The surface this nanobody covers lies on a fibronectin type-III domain-containing protein from Pseudomonas. It is built from strands near the two ends of the target chain, the loops leading into them and part of a neighbouring strand. All structures and binding effects described here are computed, not measured.

Target sequence: MKHDEADKATTIPNAPRRLSQAGQSQYTIILAWQISDNVRPDQIAGHTFKVTAVATGQPQFVPATQVKPDGRGWYQHEIGVSGGSRPVYFNVQVRAQASNGEYGPFCPVVVCNTSS

Starting nanobody: EVQLVESGGGLVQPGGSLTLSCAASGFTIKDANMAWYRQAPGKKRELVAGITSGGSTDYMDSVKGRFTISRDNAKNSVYLQMNSLRAEDTAVYYCATASTNDDDPRLWGNSIVLWGQGTLVTVSS

Co-folded model of the target and the binder:
């Protein structure tokens, strides 16, 4: 019981690191990030983005649970967003989820945009 | 609507000082990593100074000790105090918002999402 419960009390991931916009289109933004040094990829269940439109302040939560890192530890995910003929701006954060379902903290905001 | 507007550039003698200002509109800089870049004629645009959302700063070697980047989140503005100016500091200076929360400004260059129009600084006798 003690050994099994220690295994079930998984490490809560610290905020993801190096969140960056890696690309965009008129209706998408592409984010890249790394997980915190306190965890390995096999210790997390996934990620959730908080995407807040700058113009409205309206947040959306976007799961990214099937994303695997590349050989250099980079995760990447494309998010569909409201767009248009002019760039639309978003405040974006991401958090990791531990294998037991608990969320770590959101990283600092990154400002992202669509293309026109 | 979302923009960065630089001001404060001009003609100054060697050894002089200037303060550049960058006002952001349409978004708040509170959570953003901000930077100053410059581009001299015929040269690549280069990082001058960066400031994280948390206030940590970094500078290119040639300006360290002479230039100071700062932010005023209440005024939604970023500043570059330039002291002991030299002829090689002549350039168009650009304010920029990095679309990354990496705290090493030297890595921000591939992730700039917003540039100002630039303000010209000329250091000449």

In the starting model, the binder's CDR3 loop lays Ser99 to Asp102 along target Arg18 to Gln21, while binder Val2, Asp31 and Val113 rest on the surface nearby.

## Trial 1: Positions 31, 32 and 99

The binder is altered by changing aspartate 31 to tyrosine, alanine 32 to leucine and serine 99 to proline, and its predicted grip loosens greatly. Binder Ser99 normally hydrogen-bonds to the backbones of target Gln21 and Val111. Proline has neither an amide hydrogen nor a hydroxyl, making it a suspect, but the variant has no reliable pose and no change is isolated. The starting design remains the baseline.

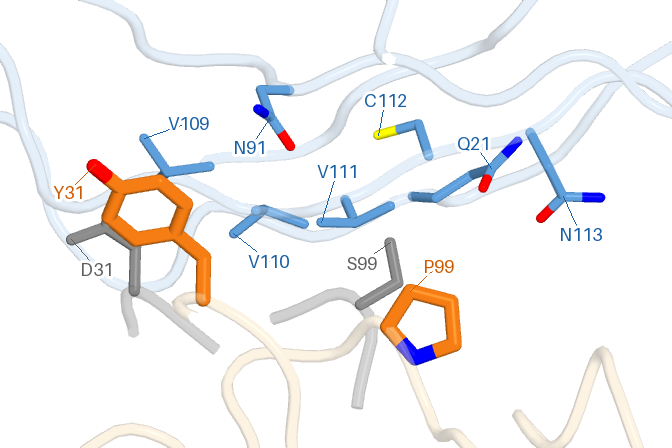
Binder serine 99 to proline and aspartate 31 to tyrosine, old side chains in gray and new in orange, with target residues including Gln21, Val109 and Val111 in blue. These views use one predicted model apiece and draw its polar contacts as dashes; some don't hold up in repeat predictions, and the text doesn't count them.

## Trial 2: Position 107

For leucine 107 to tyrosine, the prediction is weaker binding than the baseline. Binder Leu107 only grazes target Arg18, and the variant cannot be placed with confidence, so the contacts offer no explanation.

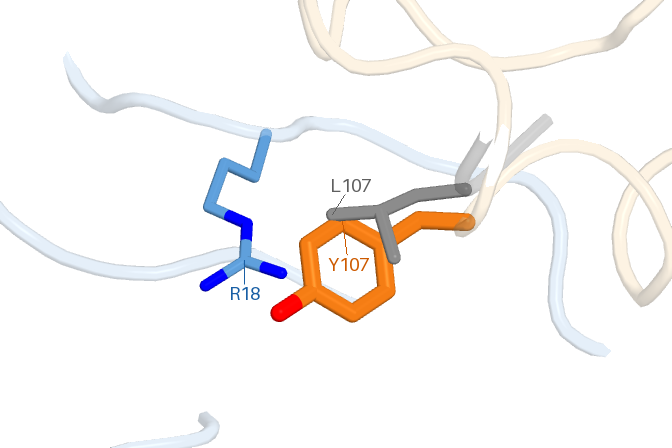
Binder leucine 107 to tyrosine, beside target Arg18.

## Trial 3: Position 100

The computed verdict on threonine 100 to leucine is detrimental. Binder Thr100 hydrogen-bonds to target Ser20 and the Leu19 backbone, and also packs against Ser20. The new pose is uncertain, but leucine's lack of a hydroxyl is a plausible cause.

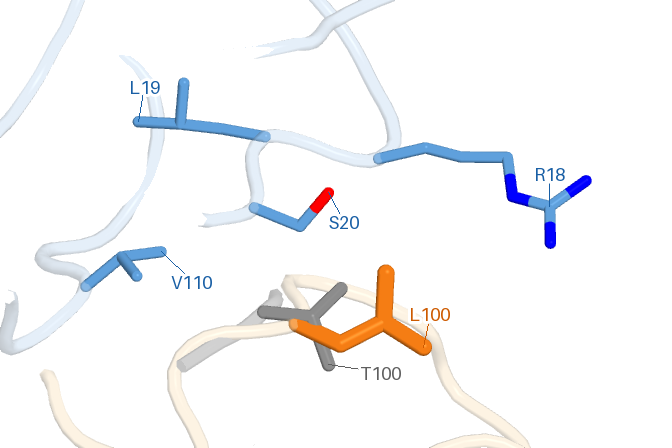
Binder threonine 100 to leucine, with target Arg18, Leu19, Ser20 and Val110.

## Trial 4: Position 114

After changing leucine 114 to tyrosine, the nanobody is expected to bind more loosely. Binder Leu114 just brushes target Tyr89, and no dependable pose emerges with the larger ring, leaving the cause unclear.

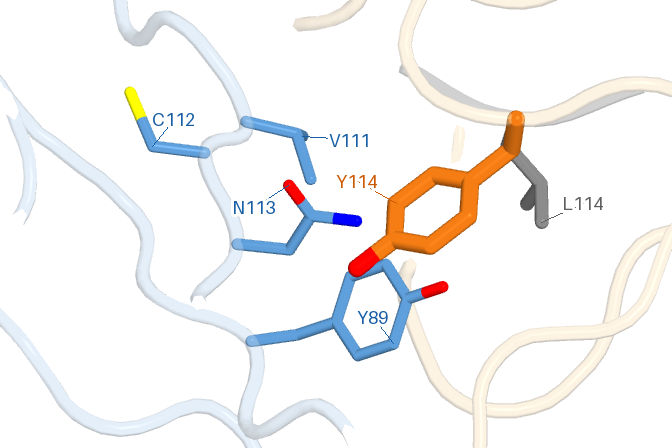
Binder leucine 114 to tyrosine, laid onto the baseline pose near target Tyr89 and Val111 to Asn113.

## Trial 5: Positions 99, 101 and 113

Changing serine 99 to tryptophan, asparagine 101 to lysine and valine 113 to threonine makes predicted binding much weaker. Binder Ser99 and Asn101 both hydrogen-bond to the target backbone, while Val113 sits against target Cys112 and Asn113. Larger side chains may disrupt those bonds, and threonine may suit the packing less well, but the variant has no settled pose to check.

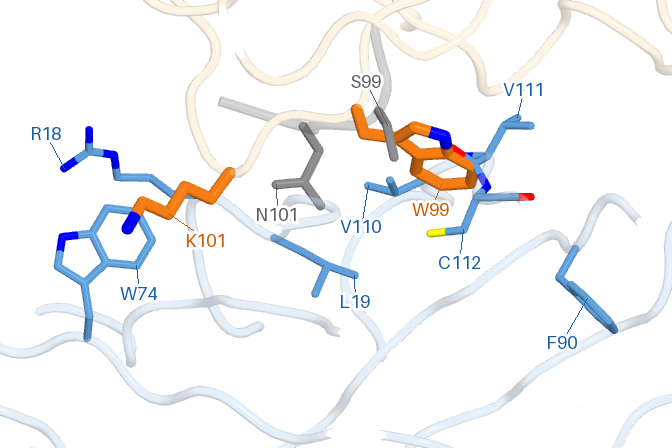
Binder serine 99 to tryptophan and asparagine 101 to lysine, laid onto the baseline pose near target Arg18, Leu19, Val110 and Val111.

## Trial 6: Position 111

Changing serine 111 to tyrosine tightens the binder's modelled grip. The serine hardly reaches target Ser20 and Gln21, whereas the tyrosine packs against both. Its broad ring probably covers a stretch of strand that serine leaves exposed. Binder Tyr111 joins the baseline.

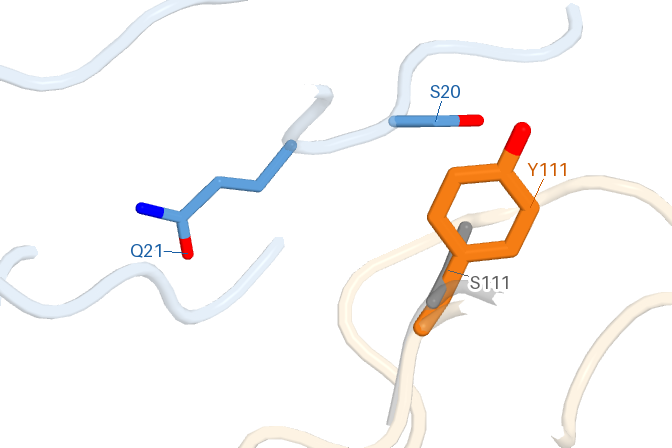
Binder serine 111 to tyrosine, with target Ser20 and Gln21.

## Trial 7: Positions 31, 32 and 107

For aspartate 31 to tyrosine, alanine 32 to proline and leucine 107 to tyrosine together, predicted binding improves on the baseline. Binder Tyr31 keeps the contact with target Val109, Pro32 meets target Val111 where alanine had no steady partner, and Tyr107 still only skims target Arg18.

Proline against valine is a sensible hydrophobic pairing, but the credit cannot be divided. All three changes are carried forward, including Tyr107, which is unfavorable alone in the starting design.

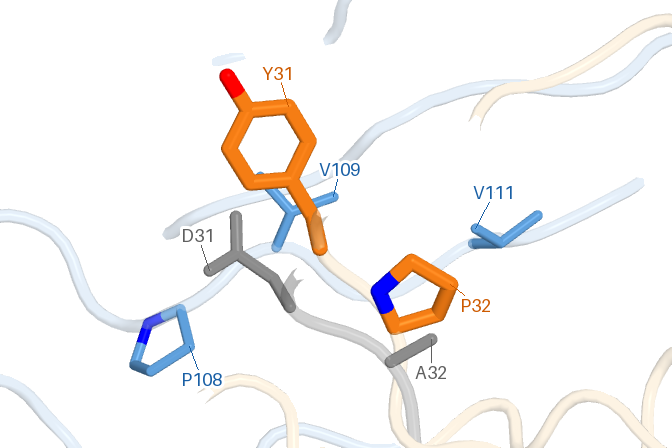
Binder aspartate 31 to tyrosine and alanine 32 to proline, with target Pro108, Val109 and Val111.

## Trial 8: Positions 100, 107 and 113

Taking threonine 100, tyrosine 107 and valine 113 all to tryptophan is computed to be strongly detrimental. Binder Thr100 loses its hydroxyl, and a bulky indole replaces Val113, which in this baseline lies against target Val111, Cys112 and Asn113. Lost hydrogen bonding and crowding are both possible, though there is no trustworthy pose to distinguish them.

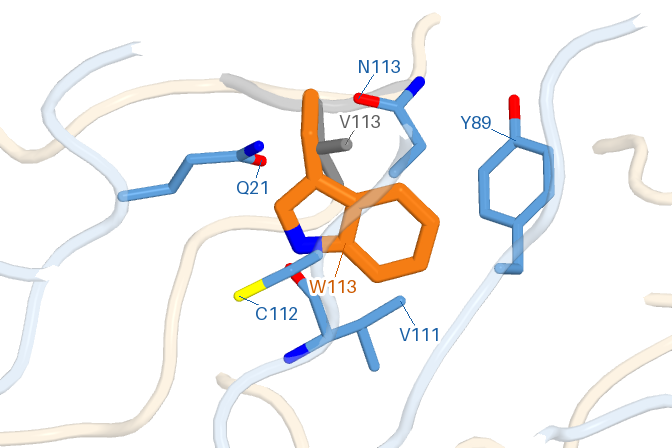
Binder valine 113 to tryptophan, laid onto the baseline pose near target Tyr89 and Val111 to Asn113.

## Trial 9: Position 113

After changing valine 113 to isoleucine, the nanobody is predicted to bind more tightly. Both side chains touch target Val111, Cys112 and Asn113. Isoleucine keeps valine's branching and adds one carbon, so it probably fills the same space more fully. Binder Ile113 enters the baseline.

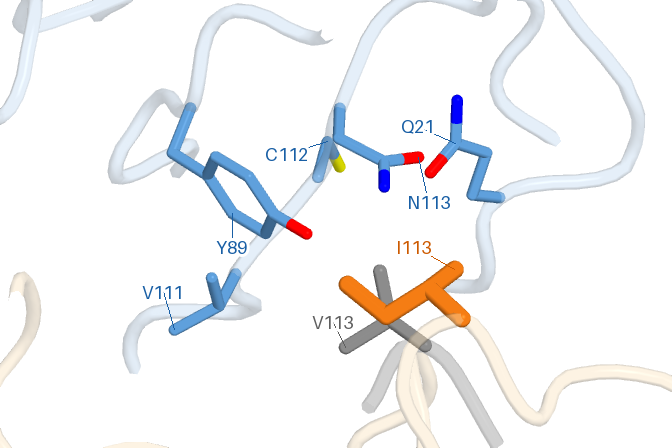
Binder valine 113 to isoleucine, with target Gln21, Tyr89 and Val111 to Asn113.

## Trial 10: Positions 54, 109 and 113

Changing glycine 54 to aspartate, glycine 109 to leucine and isoleucine 113 to phenylalanine makes computed binding far weaker. Binder positions 54 and 109 have no steady target contact before or after. Phe113 keeps target Val111 and gains Tyr89, but lets go of target Cys112 and Asn113. That suggests a poorly fitting ring, although replacing the glycines could also disturb their loops.

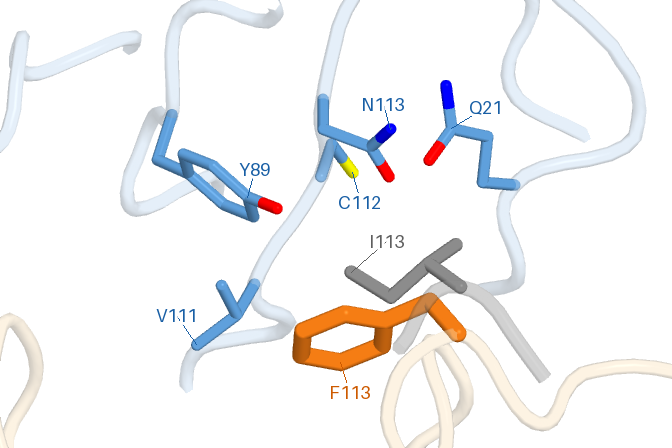
Binder isoleucine 113 to phenylalanine, with target Gln21, Tyr89 and Val111 to Asn113.

## Trial 11: Position 101

The binder is altered by changing asparagine 101 to glutamate, and its predicted hold slackens sharply. Asn101 hydrogen-bonds to the backbones of target Arg18, Leu19 and Pro108, and nestles against target Leu19 and Val110. The variant has no reliable pose. Asparagine's amide can both donate and accept hydrogen bonds, whereas a carboxylate only accepts and would probably put a charge near backbone carbonyls.

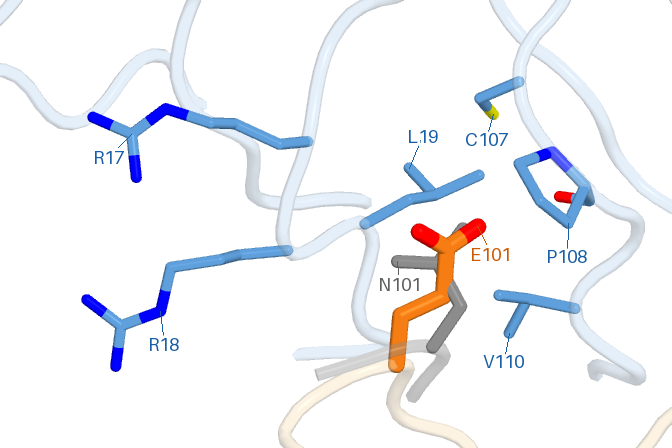
Binder asparagine 101 to glutamate, with target Arg18, Leu19, Pro108 and Val110.

## Trial 12: Position 100

For threonine 100 to isoleucine, the prediction is much weaker binding than the baseline. Isoleucine still packs against target Ser20, but the hydrogen bonds to Ser20 and Leu19 disappear. Next door, binder Asn101 gains packing against target Pro108 but loses it against Leu19, along with hydrogen bonds to the target's Arg18 and Leu19 backbone. Since isoleucine branches like threonine, the hydroxyl seems to be what holds this segment in place, which also fits the leucine result.

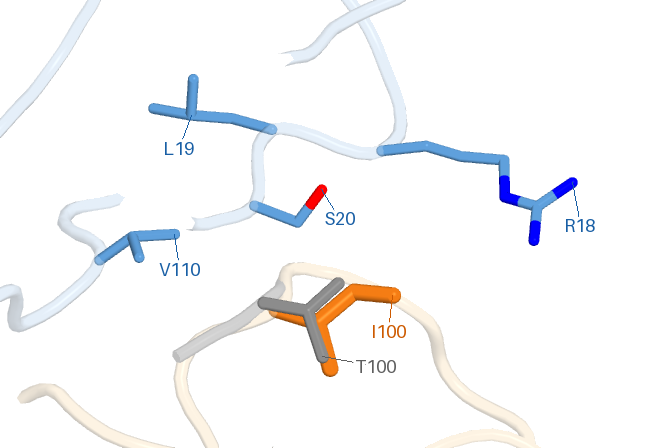
Binder threonine 100 to isoleucine, with target Arg18, Leu19, Ser20 and Val110.

## Trial 13: Position 29

The computed verdict on isoleucine 29 to phenylalanine is that it matters little. Neither side chain at this CDR1 position makes a lasting contact with the target, and the baseline keeps isoleucine.

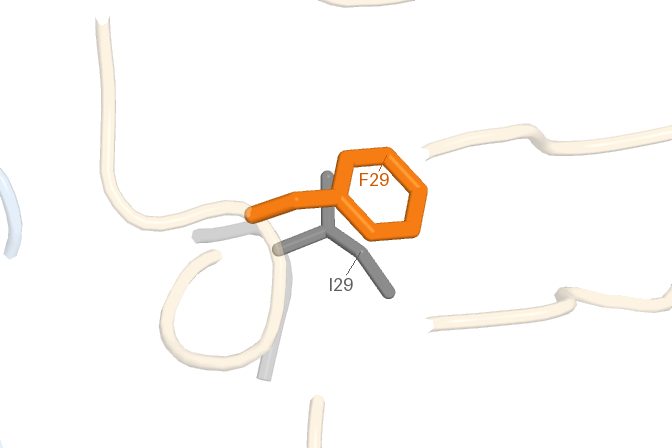
Binder isoleucine 29 to phenylalanine, with no target residue close enough to draw.

## Trial 14: Position 109

After changing glycine 109 to leucine, the nanobody is expected to bind about as before. Neither residue engages the target steadily, and glycine stays. This points the loss in trial 10 toward binder Phe113, Asp54 or the combination of changes, with the contacts implicating Phe113.

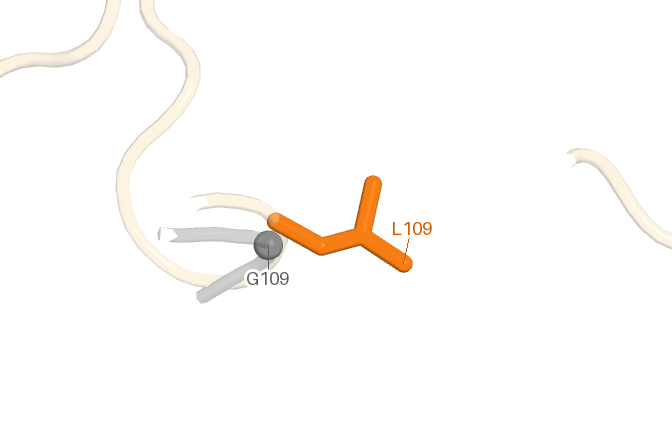
Binder glycine 109 to leucine, with no target residue close enough to draw.

## Trial 15: Position 99

Changing serine 99 to glutamate makes predicted binding much weaker. In the baseline, binder Ser99 pairs backbone to backbone with target Gln21, and also hydrogen-bonds to that glutamine's side chain and the target Val111 backbone. The variant's placement is uncertain, but a long, charged side chain probably cannot take serine's place so close to the target backbone.

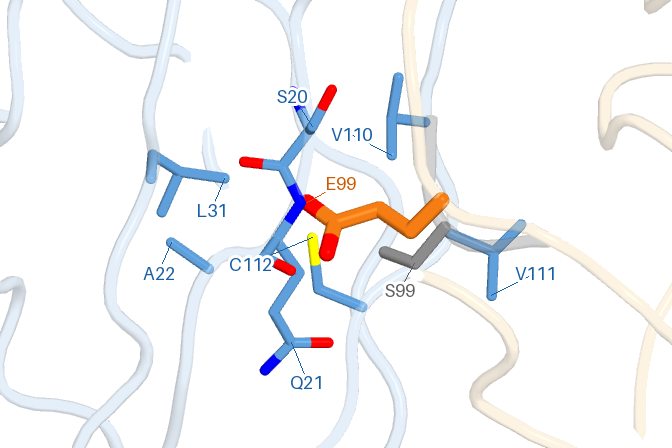
Binder serine 99 to glutamate, laid onto the baseline pose near target Ser20, Gln21, Val110 and Val111.

## Trial 16: Positions 27, 31 and 100

Changing phenylalanine 27 to methionine, tyrosine 31 to phenylalanine and threonine 100 to alanine greatly loosens the modelled grip. Beforehand, binder Phe27 scarcely meets target Val54, and Tyr31 rests on target Asn91 and Val109; afterwards, no convincing pose remains. Losing the Thr100 hydroxyl would fit the earlier trials, though the CDR1 changes may contribute.

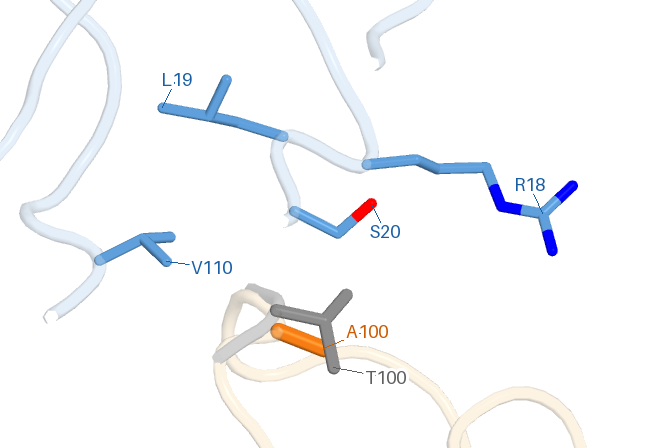
Binder threonine 100 to alanine, with target Arg18, Leu19, Ser20 and Val110.

## Trial 17: Position 111

For tyrosine 111 to asparagine, predicted binding falls far below the baseline. Packing against target Ser20 and Gln21 shrinks to a glancing touch, much as with the original serine. A small polar side chain apparently lacks the ring's reach and area.

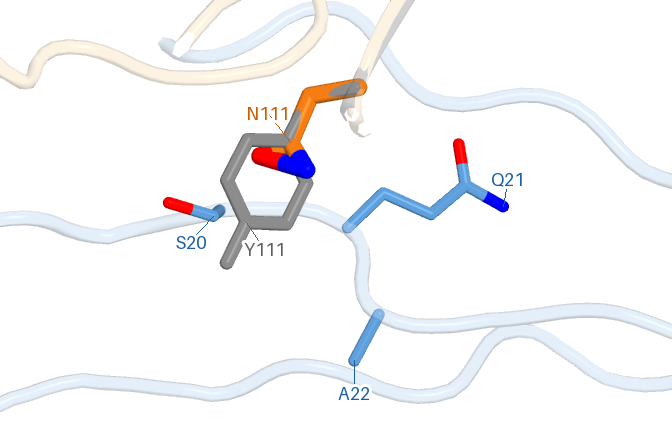
Binder tyrosine 111 to asparagine, with target Ser20, Gln21 and Ala22.

## What this target wants

The best design is the baseline from trial 9, carrying Tyr31, Pro32, Tyr107, Tyr111 and Ile113. It is predicted to bind far better than the starting nanobody, with moderate confidence in the modelled interface.

Final nanobody: EVQLVESGGGLVQPGGSLTLSCAASGFTIKYPNMAWYRQAPGKKRELVAGITSGGSTDYMDSVKGRFTISRDNAKNSVYLQMNSLRAEDTAVYYCATASTNDDDPRYWGNYIILWGQGTLVTVSS

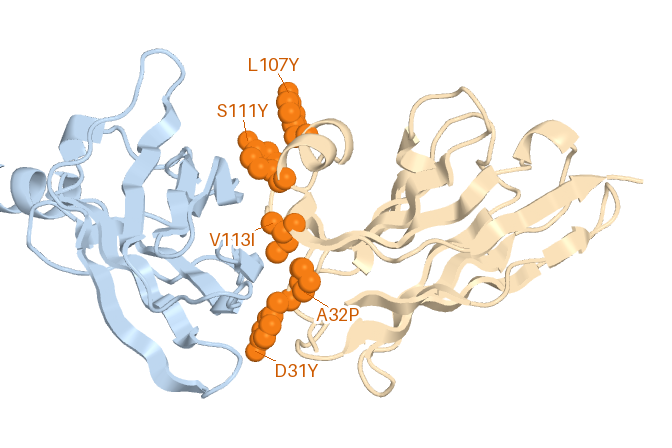
The final complex, with the target pale blue, the binder pale orange and side chains that differ from the start as orange spheres.

The predictions favor a compact polar core of binder Ser99, Thr100 and Asn101, hydrogen-bonded largely to the backbone of target Arg18 to Gln21, Pro108 and Val111. That means a small side chain at 99, a hydroxyl at 100 and an amide at 101. Binder Asp102 forms a salt bridge with target Arg18, and binder Val2 touches target Tyr89, though neither is varied here.

Around this core, the models prefer close packing: an aromatic ring at binder position 111 over target Ser20 and Gln21, and isoleucine at binder position 113 against target Val111 to Asn113. Binder Tyr31 and Pro32 cover target Asn91, Val109 and Val111, but their benefit is seen only together with Tyr107.

In the binder, the predictions argue against glutamate at 99 or 101, leucine or isoleucine at 100, small polar residues at 111 and tyrosine at 114. Aromatic rings at 113 also look unfavorable, although that evidence comes only from combined changes.